The target is the SUI1 domain-containing protein from Pseudobdellovibrionaceae.

Target sequence: MSGDNERKAFEAQQMLLIAEKKFVIVFRIEKNGRGGKTVTILDQLPAYDPFLKELTKELKAKCGVGGMHFIENGRGCIEIQGDKRDAIKKILDVKTIKYKGA

Starting nanobody, numbered sequentially along the chain: EVQLVESGGRLVRTGGSLRLSCAASGFTFSSYVMGWFRQAPGKEREVVAAIYPGDGSTTHASFVKGRFTISRDNAKNTVYLQMNSLKPEDTAVYYCAALTGTLTSGLQIEAYWGQGTQVTVSS

The predicted pose of the binder on its target:
């Protein structure tokens, strides 16, 4: 009963955060596994799957690498292969999306 | 042109009831999440209730706890918020909004807002 209603209400709130740009993406660099492969993490995004999906798609295409997105603890996260911070920051600047961190 | 005009906000006593109306023009509901949002002084705007495009399913924020009901009248292109058992913490400016469910170029959700209607709940 209330589970679906609560999910939809949370989703509408996330849409509002996106519409008003009331979020700041937090960058970090991680090395995965023993091979030490570098990934760029965009954290603290609104937890709205269509937004995460479309942004991830664009980042992968423009950076020429793989990536994924997920939602954890009510927050969106995007993982992009390699150290693509400079390229991604340019993309976010064009979109007037705020960010901070490495 | 999209226009949203809210009405019905006024001063009411704790425990009272109030019905807000939002007359919409310049669009159909098919592409938009229609909703009521509120903002109290010094607080961020928050969702109160919404009607989703397509099947018209509705949702209400958990703080509503069954006290408010969103509805629509397609013939009048109007969205309503029935507010019962009002509490002083419900005091806020209430906004009608239309949010697109499809992301635009630039990965933005388009939002259209009414001017807001003041609801004040006295002790």
């Amino acid at each position: 009963m209330s589970g679906d209603n609560e999910r939809k209400a949370f989703e509408a709130q996330q849409m509002l955060l996106i519409a008003e740009k009331k979020f700041v993406i937090v960058f970090r660099i991680e090395k995965n596994g023993r091979g030490g492969k570098t990934v760029t993490i965009l954290d603290q995004l609104p937890a709205y799957d269509p937004f995460l999906k479309e942004l991830t798609k664009e980042l992968k295409a423009k950076c020429g690498v793989g990536g994924m997105h997920f939602i954890e603890n009510g927050r969106g996260c995007i993982e992009i292969q390699g150290d693509k911070r400079d390229a991604i920051k340019k993309i976010l600047d064009v979109k007037t999306i705020k960010y901070k961190g490495a | 042109e999209v226009q949203l005009v809210e009405s019905g906000g006024r001063l009411v006593r704790t425990g009272g009831s109030l019905r807000l109306s939002c007359a919409a023009s310049g669009f159909t509901f098919s592409s938009y999440v229609m909703g009521w949002f509120r903002q109290a002084p010094g607080k961020e705007r928050e969702v109160v209730a919404a009607i989703y495009p397509g099947d018209g399913s509705t949702t209400h924020a958990s703080f509503v706890k069954g006290r408010f009901t969103i509805s629509r009248d397609n013939a009048k292109n109007t969205v309503y918020l029935q507010m019962n058992s009002l509490k002083p913490e419900d005091t806020a400016v209430y906004y009608c909004a239309a949010l697109t469910g499809t992301l635009t170029s630039g990965l933005q959700i388009e939002a259209y807002w009414g001017q807001g209607t003041q609801v004040t709940v006295s002790s």

Every structure here, and every gain, loss or tie in binding, is a computational estimate rather than a measurement.

## Variant 1: position 109

What is the expected effect of I to A at position 109, in the binder's CDR3 loop?

Result: Binding is expected to weaken. I109 rests against the target's M15, I18, A19 and Y48, and alanine is probably too short to fill this hydrophobic patch. The variant has no reliable pose to confirm that. The starting design remains our baseline.

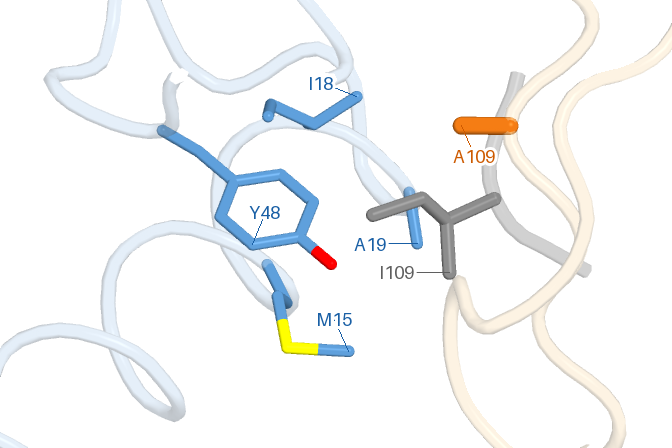
I to A at position 109, with the old side chain gray, the new one orange, and target M15, I18, A19 and Y48 blue. In every panel, a dashed line is a polar contact in that particular model; the discussion ignores those that don't recur across predictions.

## Variant 2: position 103

Does L to W at position 103, in CDR3, leave affinity intact?

Result: Yes, predicted affinity is about the same. Leucine contacts target P50, F51 and E54, while tryptophan trades P50 for I18. Binder L107 and I109 lose some packing, which may offset any benefit from the larger ring. Leucine stays.

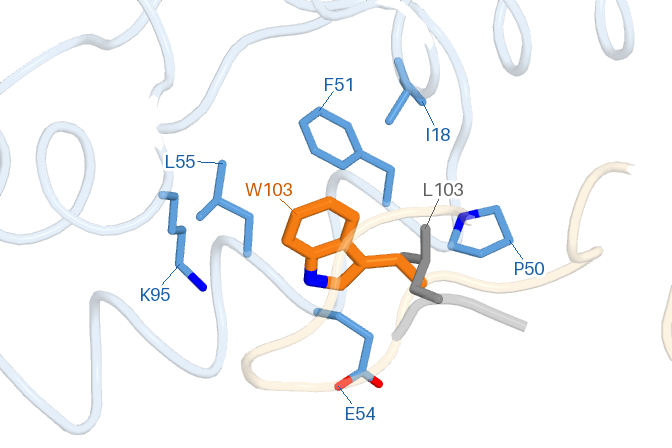
L to W at position 103, near target I18, P50, F51 and E54.

## Variant 3: position 58

With T to K at position 58, in CDR2, does the binder retain less affinity than the baseline?

Result: No, it is predicted to retain about as much. Both residues only graze target N5, so the added charge probably has little to act on. The baseline is unchanged.

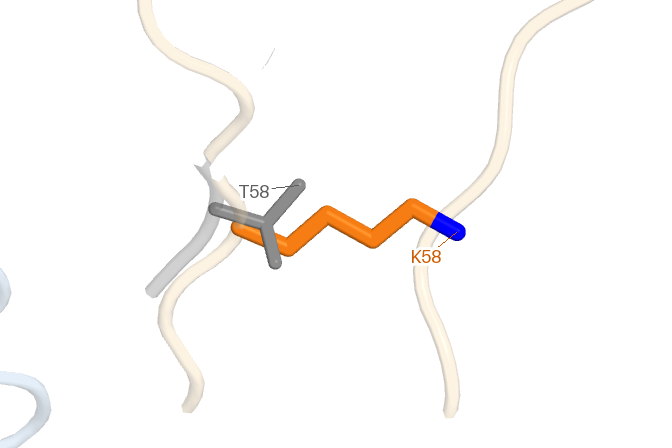
T to K at position 58, with no target residue close enough to draw.

## Variant 4: position 107

What happens to binding with L to G at position 107, in CDR3?

Result: It is predicted to stay put. Leucine lies against target F51, E54, L55 and K95, whereas glycine only brushes the first two. The contacts do not explain why so much packing can go at no apparent cost. The baseline keeps leucine.

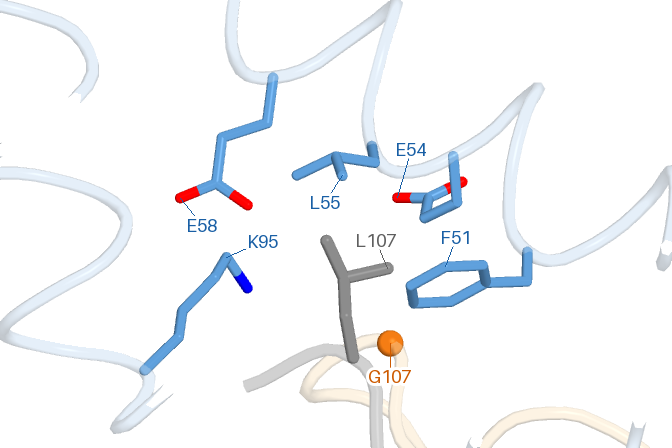
L to G at position 107, beside target F51, E54, L55 and K95.

## Variant 5: position 59

Is binding lost with T to I at position 59, in CDR2?

Result: Yes, predicted binding declines. T59 hydrogen-bonds to target N5 and to the backbones of N5 and A9. Isoleucine replaces the hydroxyl with hydrocarbon bulk, which may suit this polar spot poorly, although its pose is uncertain. Threonine stays.

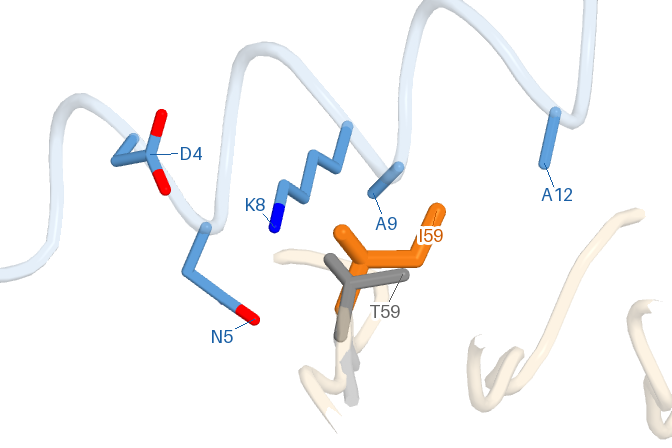
T to I at position 59, laid onto the baseline pose near target N5, K8 and A9.

## Variant 6: position 59

What is the verdict on T to S at position 59: tighter, looser or the same?

Result: About the same, as modelled. Serine sits against target N5, K8 and A9 without threonine's hydrogen bonds. Those bonds therefore look dispensable, and isoleucine's trouble may lie in its shape or greasiness. Serine is not carried forward.

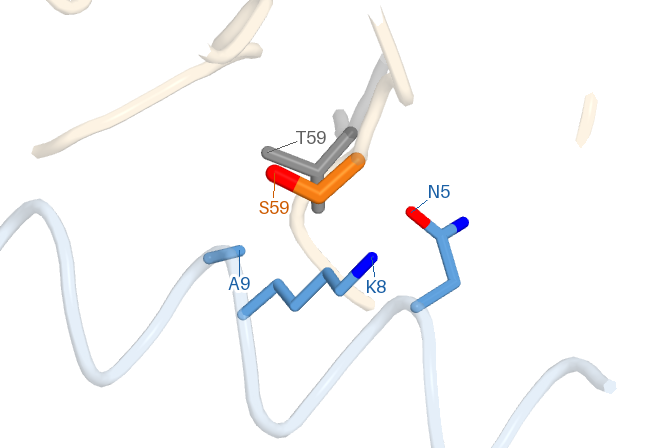
T to S at position 59, with target N5, K8 and A9.

## Variant 7: positions 100 and 111

What should we expect from T to S at position 100 together with A to L at position 111, both in CDR3?

Result: Binding is expected to improve greatly. Binder residue 100 skims target M15 before and after. A111 hardly reaches target A19, but leucine extends across L16, A19 and E20. Covering more of this helix is the likely benefit, though the pair alone cannot assign credit. Both substitutions enter the baseline.

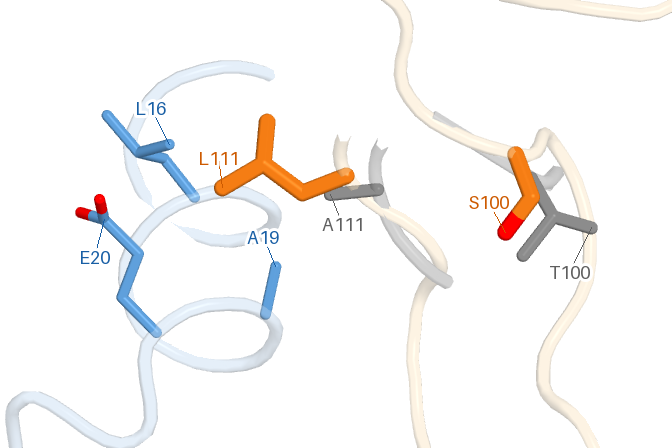
A to L at position 111 and T to S at position 100, with target L16, A19 and E20.

## Variant 8: position 106

Does G to S at position 106, in CDR3, leave affinity unchanged?

Result: No, predicted affinity rises. Either residue makes only glancing contact with target K95, so the contacts offer no explanation. Serine allows less backbone freedom than glycine and might steady the loop. S106 joins the baseline.

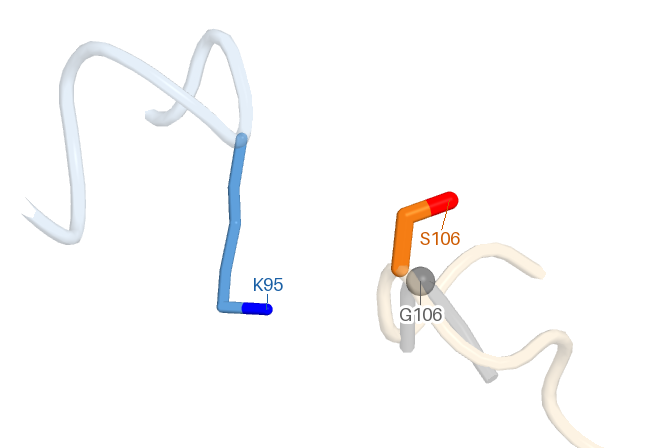
G to S at position 106, near target K95.

## Variant 9: positions 33 and 111

Does the binder retain less affinity with V to I at position 33, in CDR1, and L to A at position 111?

Result: Yes, it is predicted to retain far less. Isoleucine meets target M15 more fully than valine, and binder W113 gains contacts with target L16 and E20. Alanine, however, gives up leucine's hold on target L16, A19 and E20, which probably outweighs those gains. Neither substitution is kept.

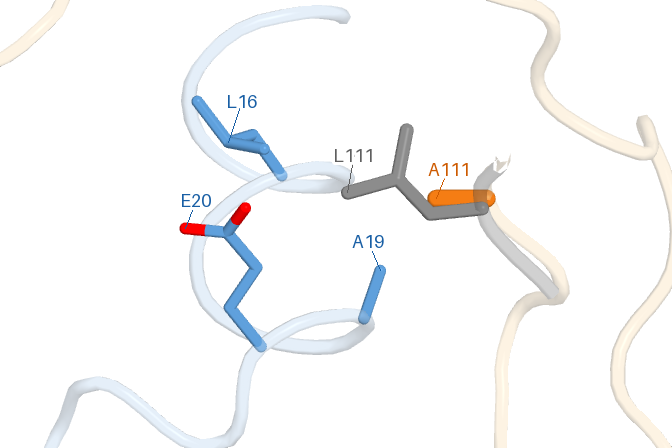
L to A at position 111, facing target L16, A19 and E20.

## Variant 10: position 111

What happens to binding with L to N at position 111?

Result: It is predicted to fall sharply. Asparagine keeps contact with target A19 but loses L16 and E20. It is polar and close to leucine in size, so this single substitution suggests that the site needs hydrophobic surface as well as bulk. L111 stays.

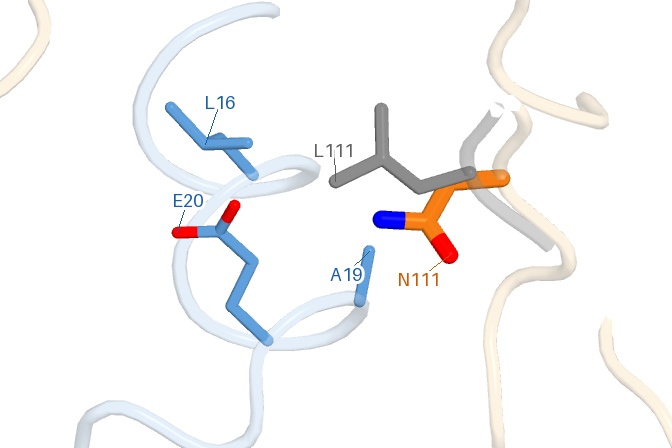
L to N at position 111, facing target L16, A19 and E20.

## Variant 11: positions 106 and 107

Is binding lost with S to G at position 106 plus L to I at position 107?

Result: Yes, computed binding declines. Isoleucine meets the same target residues as leucine: F51, E54, L55 and K95. Glycine grazes target E54 where serine grazed K95. Undoing variant 8 could account for the decline, but isoleucine's share is unknown. The baseline stands.

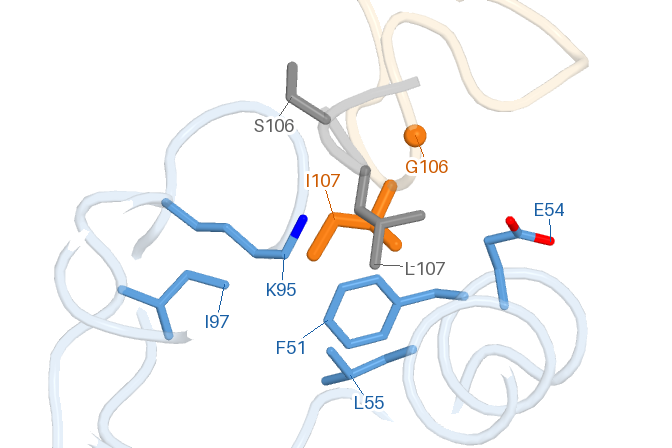
L to I at position 107 and S to G at position 106, near target F51, E54, L55 and K95.

## Variant 12: positions 52 and 109

Tighter, looser or the same with Y to N at position 52, in CDR2, and I to M at position 109?

Result: Much looser, by prediction, with no dependable pose. Y52 leans on target K8 and hydrogen-bonds to E11 and the backbones of K8 and A12. Asparagine may not reach that far, and flexible methionine may fit the patch around target I18 less snugly than isoleucine. Either could be responsible, and neither is kept.

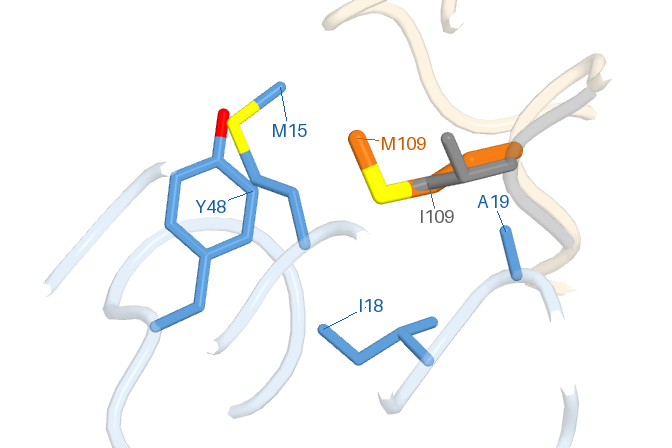
I to M at position 109, among target M15, I18, A19 and Y48.

## Variant 13: positions 52 and 103

What is the expected effect of Y to G at position 52 with L to Y at position 103?

Result: Binding is expected to weaken greatly, and the variant cannot be placed with confidence. Glycine removes the ring that lay against target K8, while tyrosine adds bulk where leucine met target P50 and F51. The earlier tolerance of tryptophan at 103 points toward glycine as the cause, without proving it. Both are set aside.

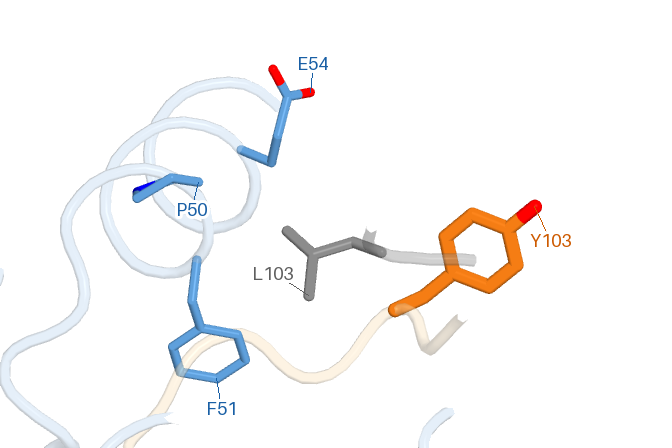
L to Y at position 103, laid onto the baseline pose beside target P50, F51 and E54.

## Variant 14: position 106

Does S to Y at position 106 leave affinity intact?

Result: No, predicted affinity drops steeply. Where serine only brushed target K95, tyrosine reaches Y48 and P50 and makes a backbone hydrogen bond to E54. Meanwhile, binder L103 loses target P50 and F51. The ring seems to win its contacts by displacing a neighbour, and S106 stays.

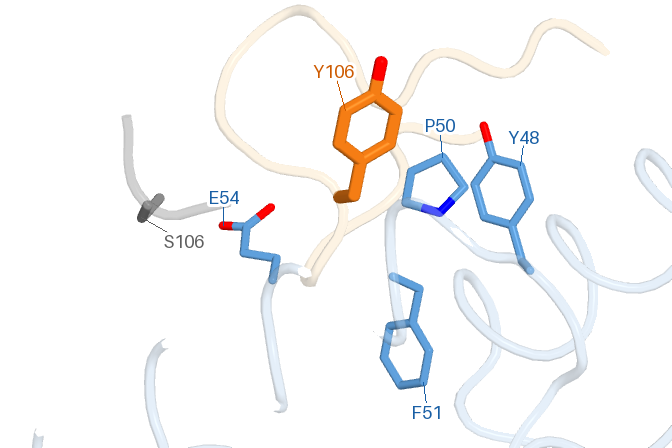
S to Y at position 106, with the old binder laid onto the new pose near target Y48, P50, F51 and E54.

## Variant 15: position 99

With L to R at position 99, in CDR3, does the binder retain less affinity than the baseline?

Result: Yes, far less is predicted. L99 nestles against target M15 and L16. No trustworthy pose emerges for arginine, but burying a long, charged side chain against two hydrophobic residues would probably be costly. Leucine remains.

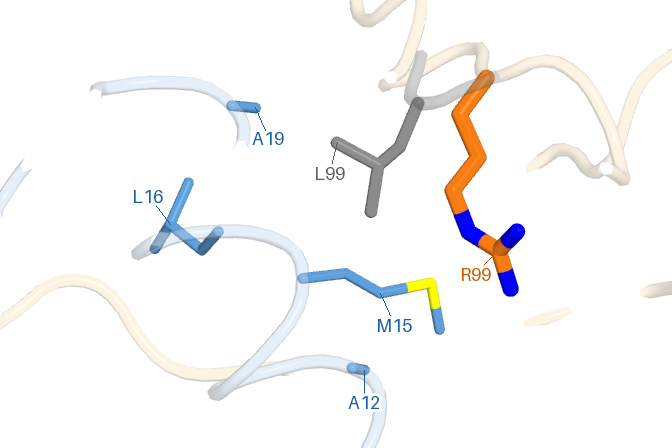
L to R at position 99, with target A12, M15, L16 and A19.

## Variant 16: position 59

What happens to binding with T to Q at position 59?

Result: It is expected to hold steady. Glutamine leaves threonine's target partners N5, K8 and A9, instead touching F10 and hydrogen-bonding to the E11 backbone. Alongside serine and isoleucine, this suggests that polarity matters more here than size or exact partners. The baseline keeps threonine.

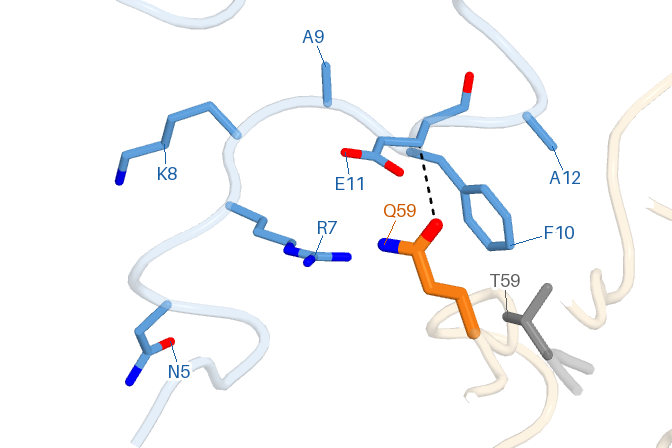
T to Q at position 59, near target N5, K8, A9, F10 and E11.

## Variant 17: position 107

Is binding lost with L to G at position 107 on the current baseline?

Result: Yes, predicted binding declines heavily. Leucine's packing against target F51, E54, L55 and K95 shrinks to a faint touch on F51. The same substitution was neutral in variant 4, before binder positions 100, 106 and 111 changed. The loop may now depend more on this anchor, although the contacts lost are much alike. L107 stays.

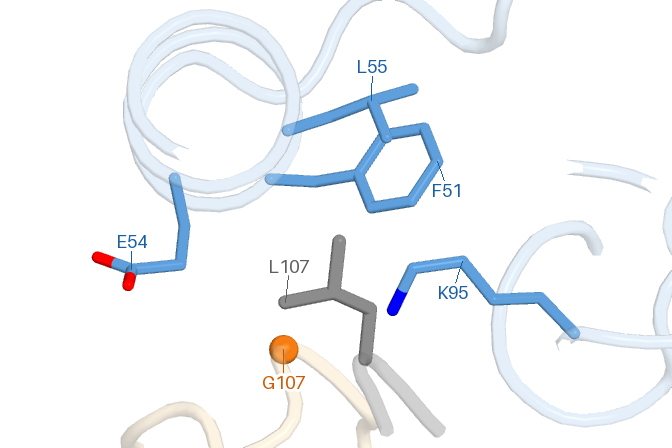
L to G at position 107, with target F51, E54, L55 and K95.

## Variant 18: positions 103 and 107

What is the verdict on L to I at position 103 with L to T at position 107: tighter, looser or the same?

Result: Looser, as modelled. Isoleucine adds target Y48 and E54 to P50 and F51. Threonine keeps target F51, E54 and L55, and swaps packing against K95 for a hydrogen bond. These contacts do not readily explain the loss, though a smaller, polar residue may cover the patch less well. Neither substitution is adopted.

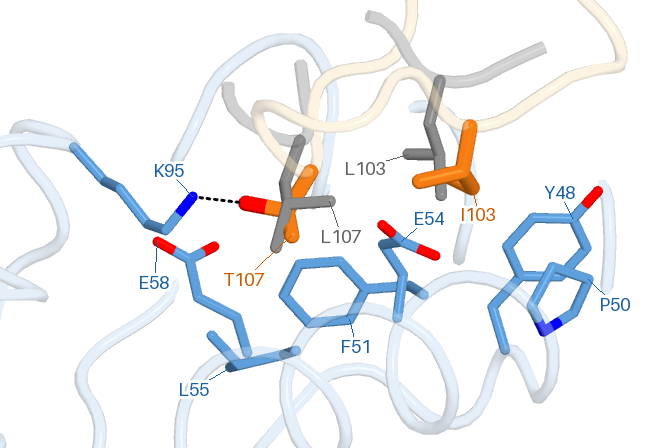
L to T at position 107 and L to I at position 103, near target Y48, P50, F51, E54, L55 and K95.

## Variant 19: position 52

What should we expect from Y to W at position 52?

Result: Binding is expected to strengthen. Tryptophan gives up tyrosine's hydrogen bonds to the target backbone, keeps one to E11, and extends its packing from K8 to E11 and A12. The broader ring probably covers this helix better while still offering a hydrogen-bond donor. W52 is carried forward.

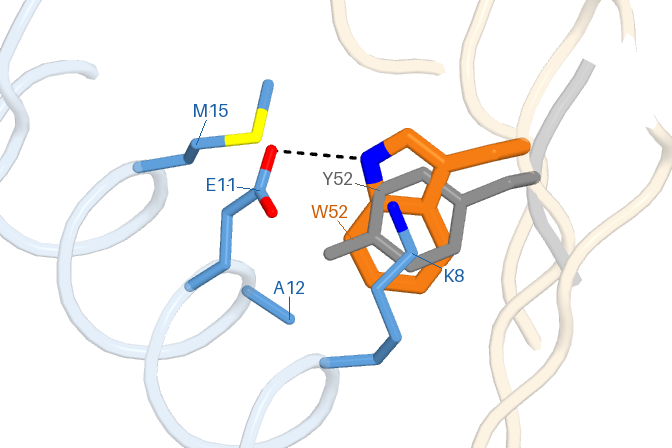
Y to W at position 52, against target K8, E11, A12 and M15.

## What this target wants

The best design is variant 19, predicted to bind far better than the start, with a confidently modelled interface. It carries Y to W at position 52, T to S at position 100, G to S at position 106 and A to L at position 111.

Final sequence: EVQLVESGGRLVRTGGSLRLSCAASGFTFSSYVMGWFRQAPGKEREVVAAIWPGDGSTTHASFVKGRFTISRDNAKNTVYLQMNSLKPEDTAVYYCAALSGTLTSSLQIELYWGQGTQVTVSS

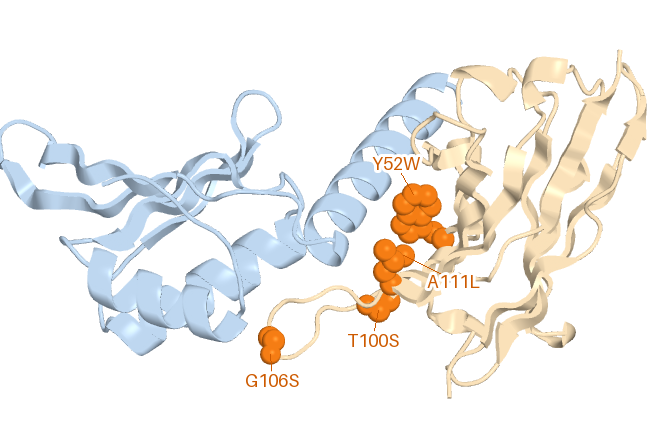
The whole final complex, with the target pale blue, the binder pale orange, and side chains that differ from the start as orange spheres.

The predictions favor aliphatic CDR3 side chains along the target helix bearing M15, L16, I18 and A19. Binder L99, I109 and L111 carry this part of the interface. Binder L103 and L107 cover the neighbouring patch around target F51, where the value of L107 appears to depend on the rest of the loop.

In CDR2, they favor a large aromatic at position 52 that can hydrogen-bond to target E11, with tryptophan ahead of tyrosine. Position 59 accepts polar residues of several sizes. Back in CDR3, position 106 does best with serine despite its scant contact, while serine at 100 is never tested alone.

The predictions argue against alanine at binder positions 109 and 111, asparagine at 111, arginine at 99, isoleucine at 59, a bulky ring at 106 and, in the improved loop, glycine at 107. Extra contacts alone are no guarantee: added bulk seems to pay when it extends coverage of the target helix without displacing the residues that already anchor the binder.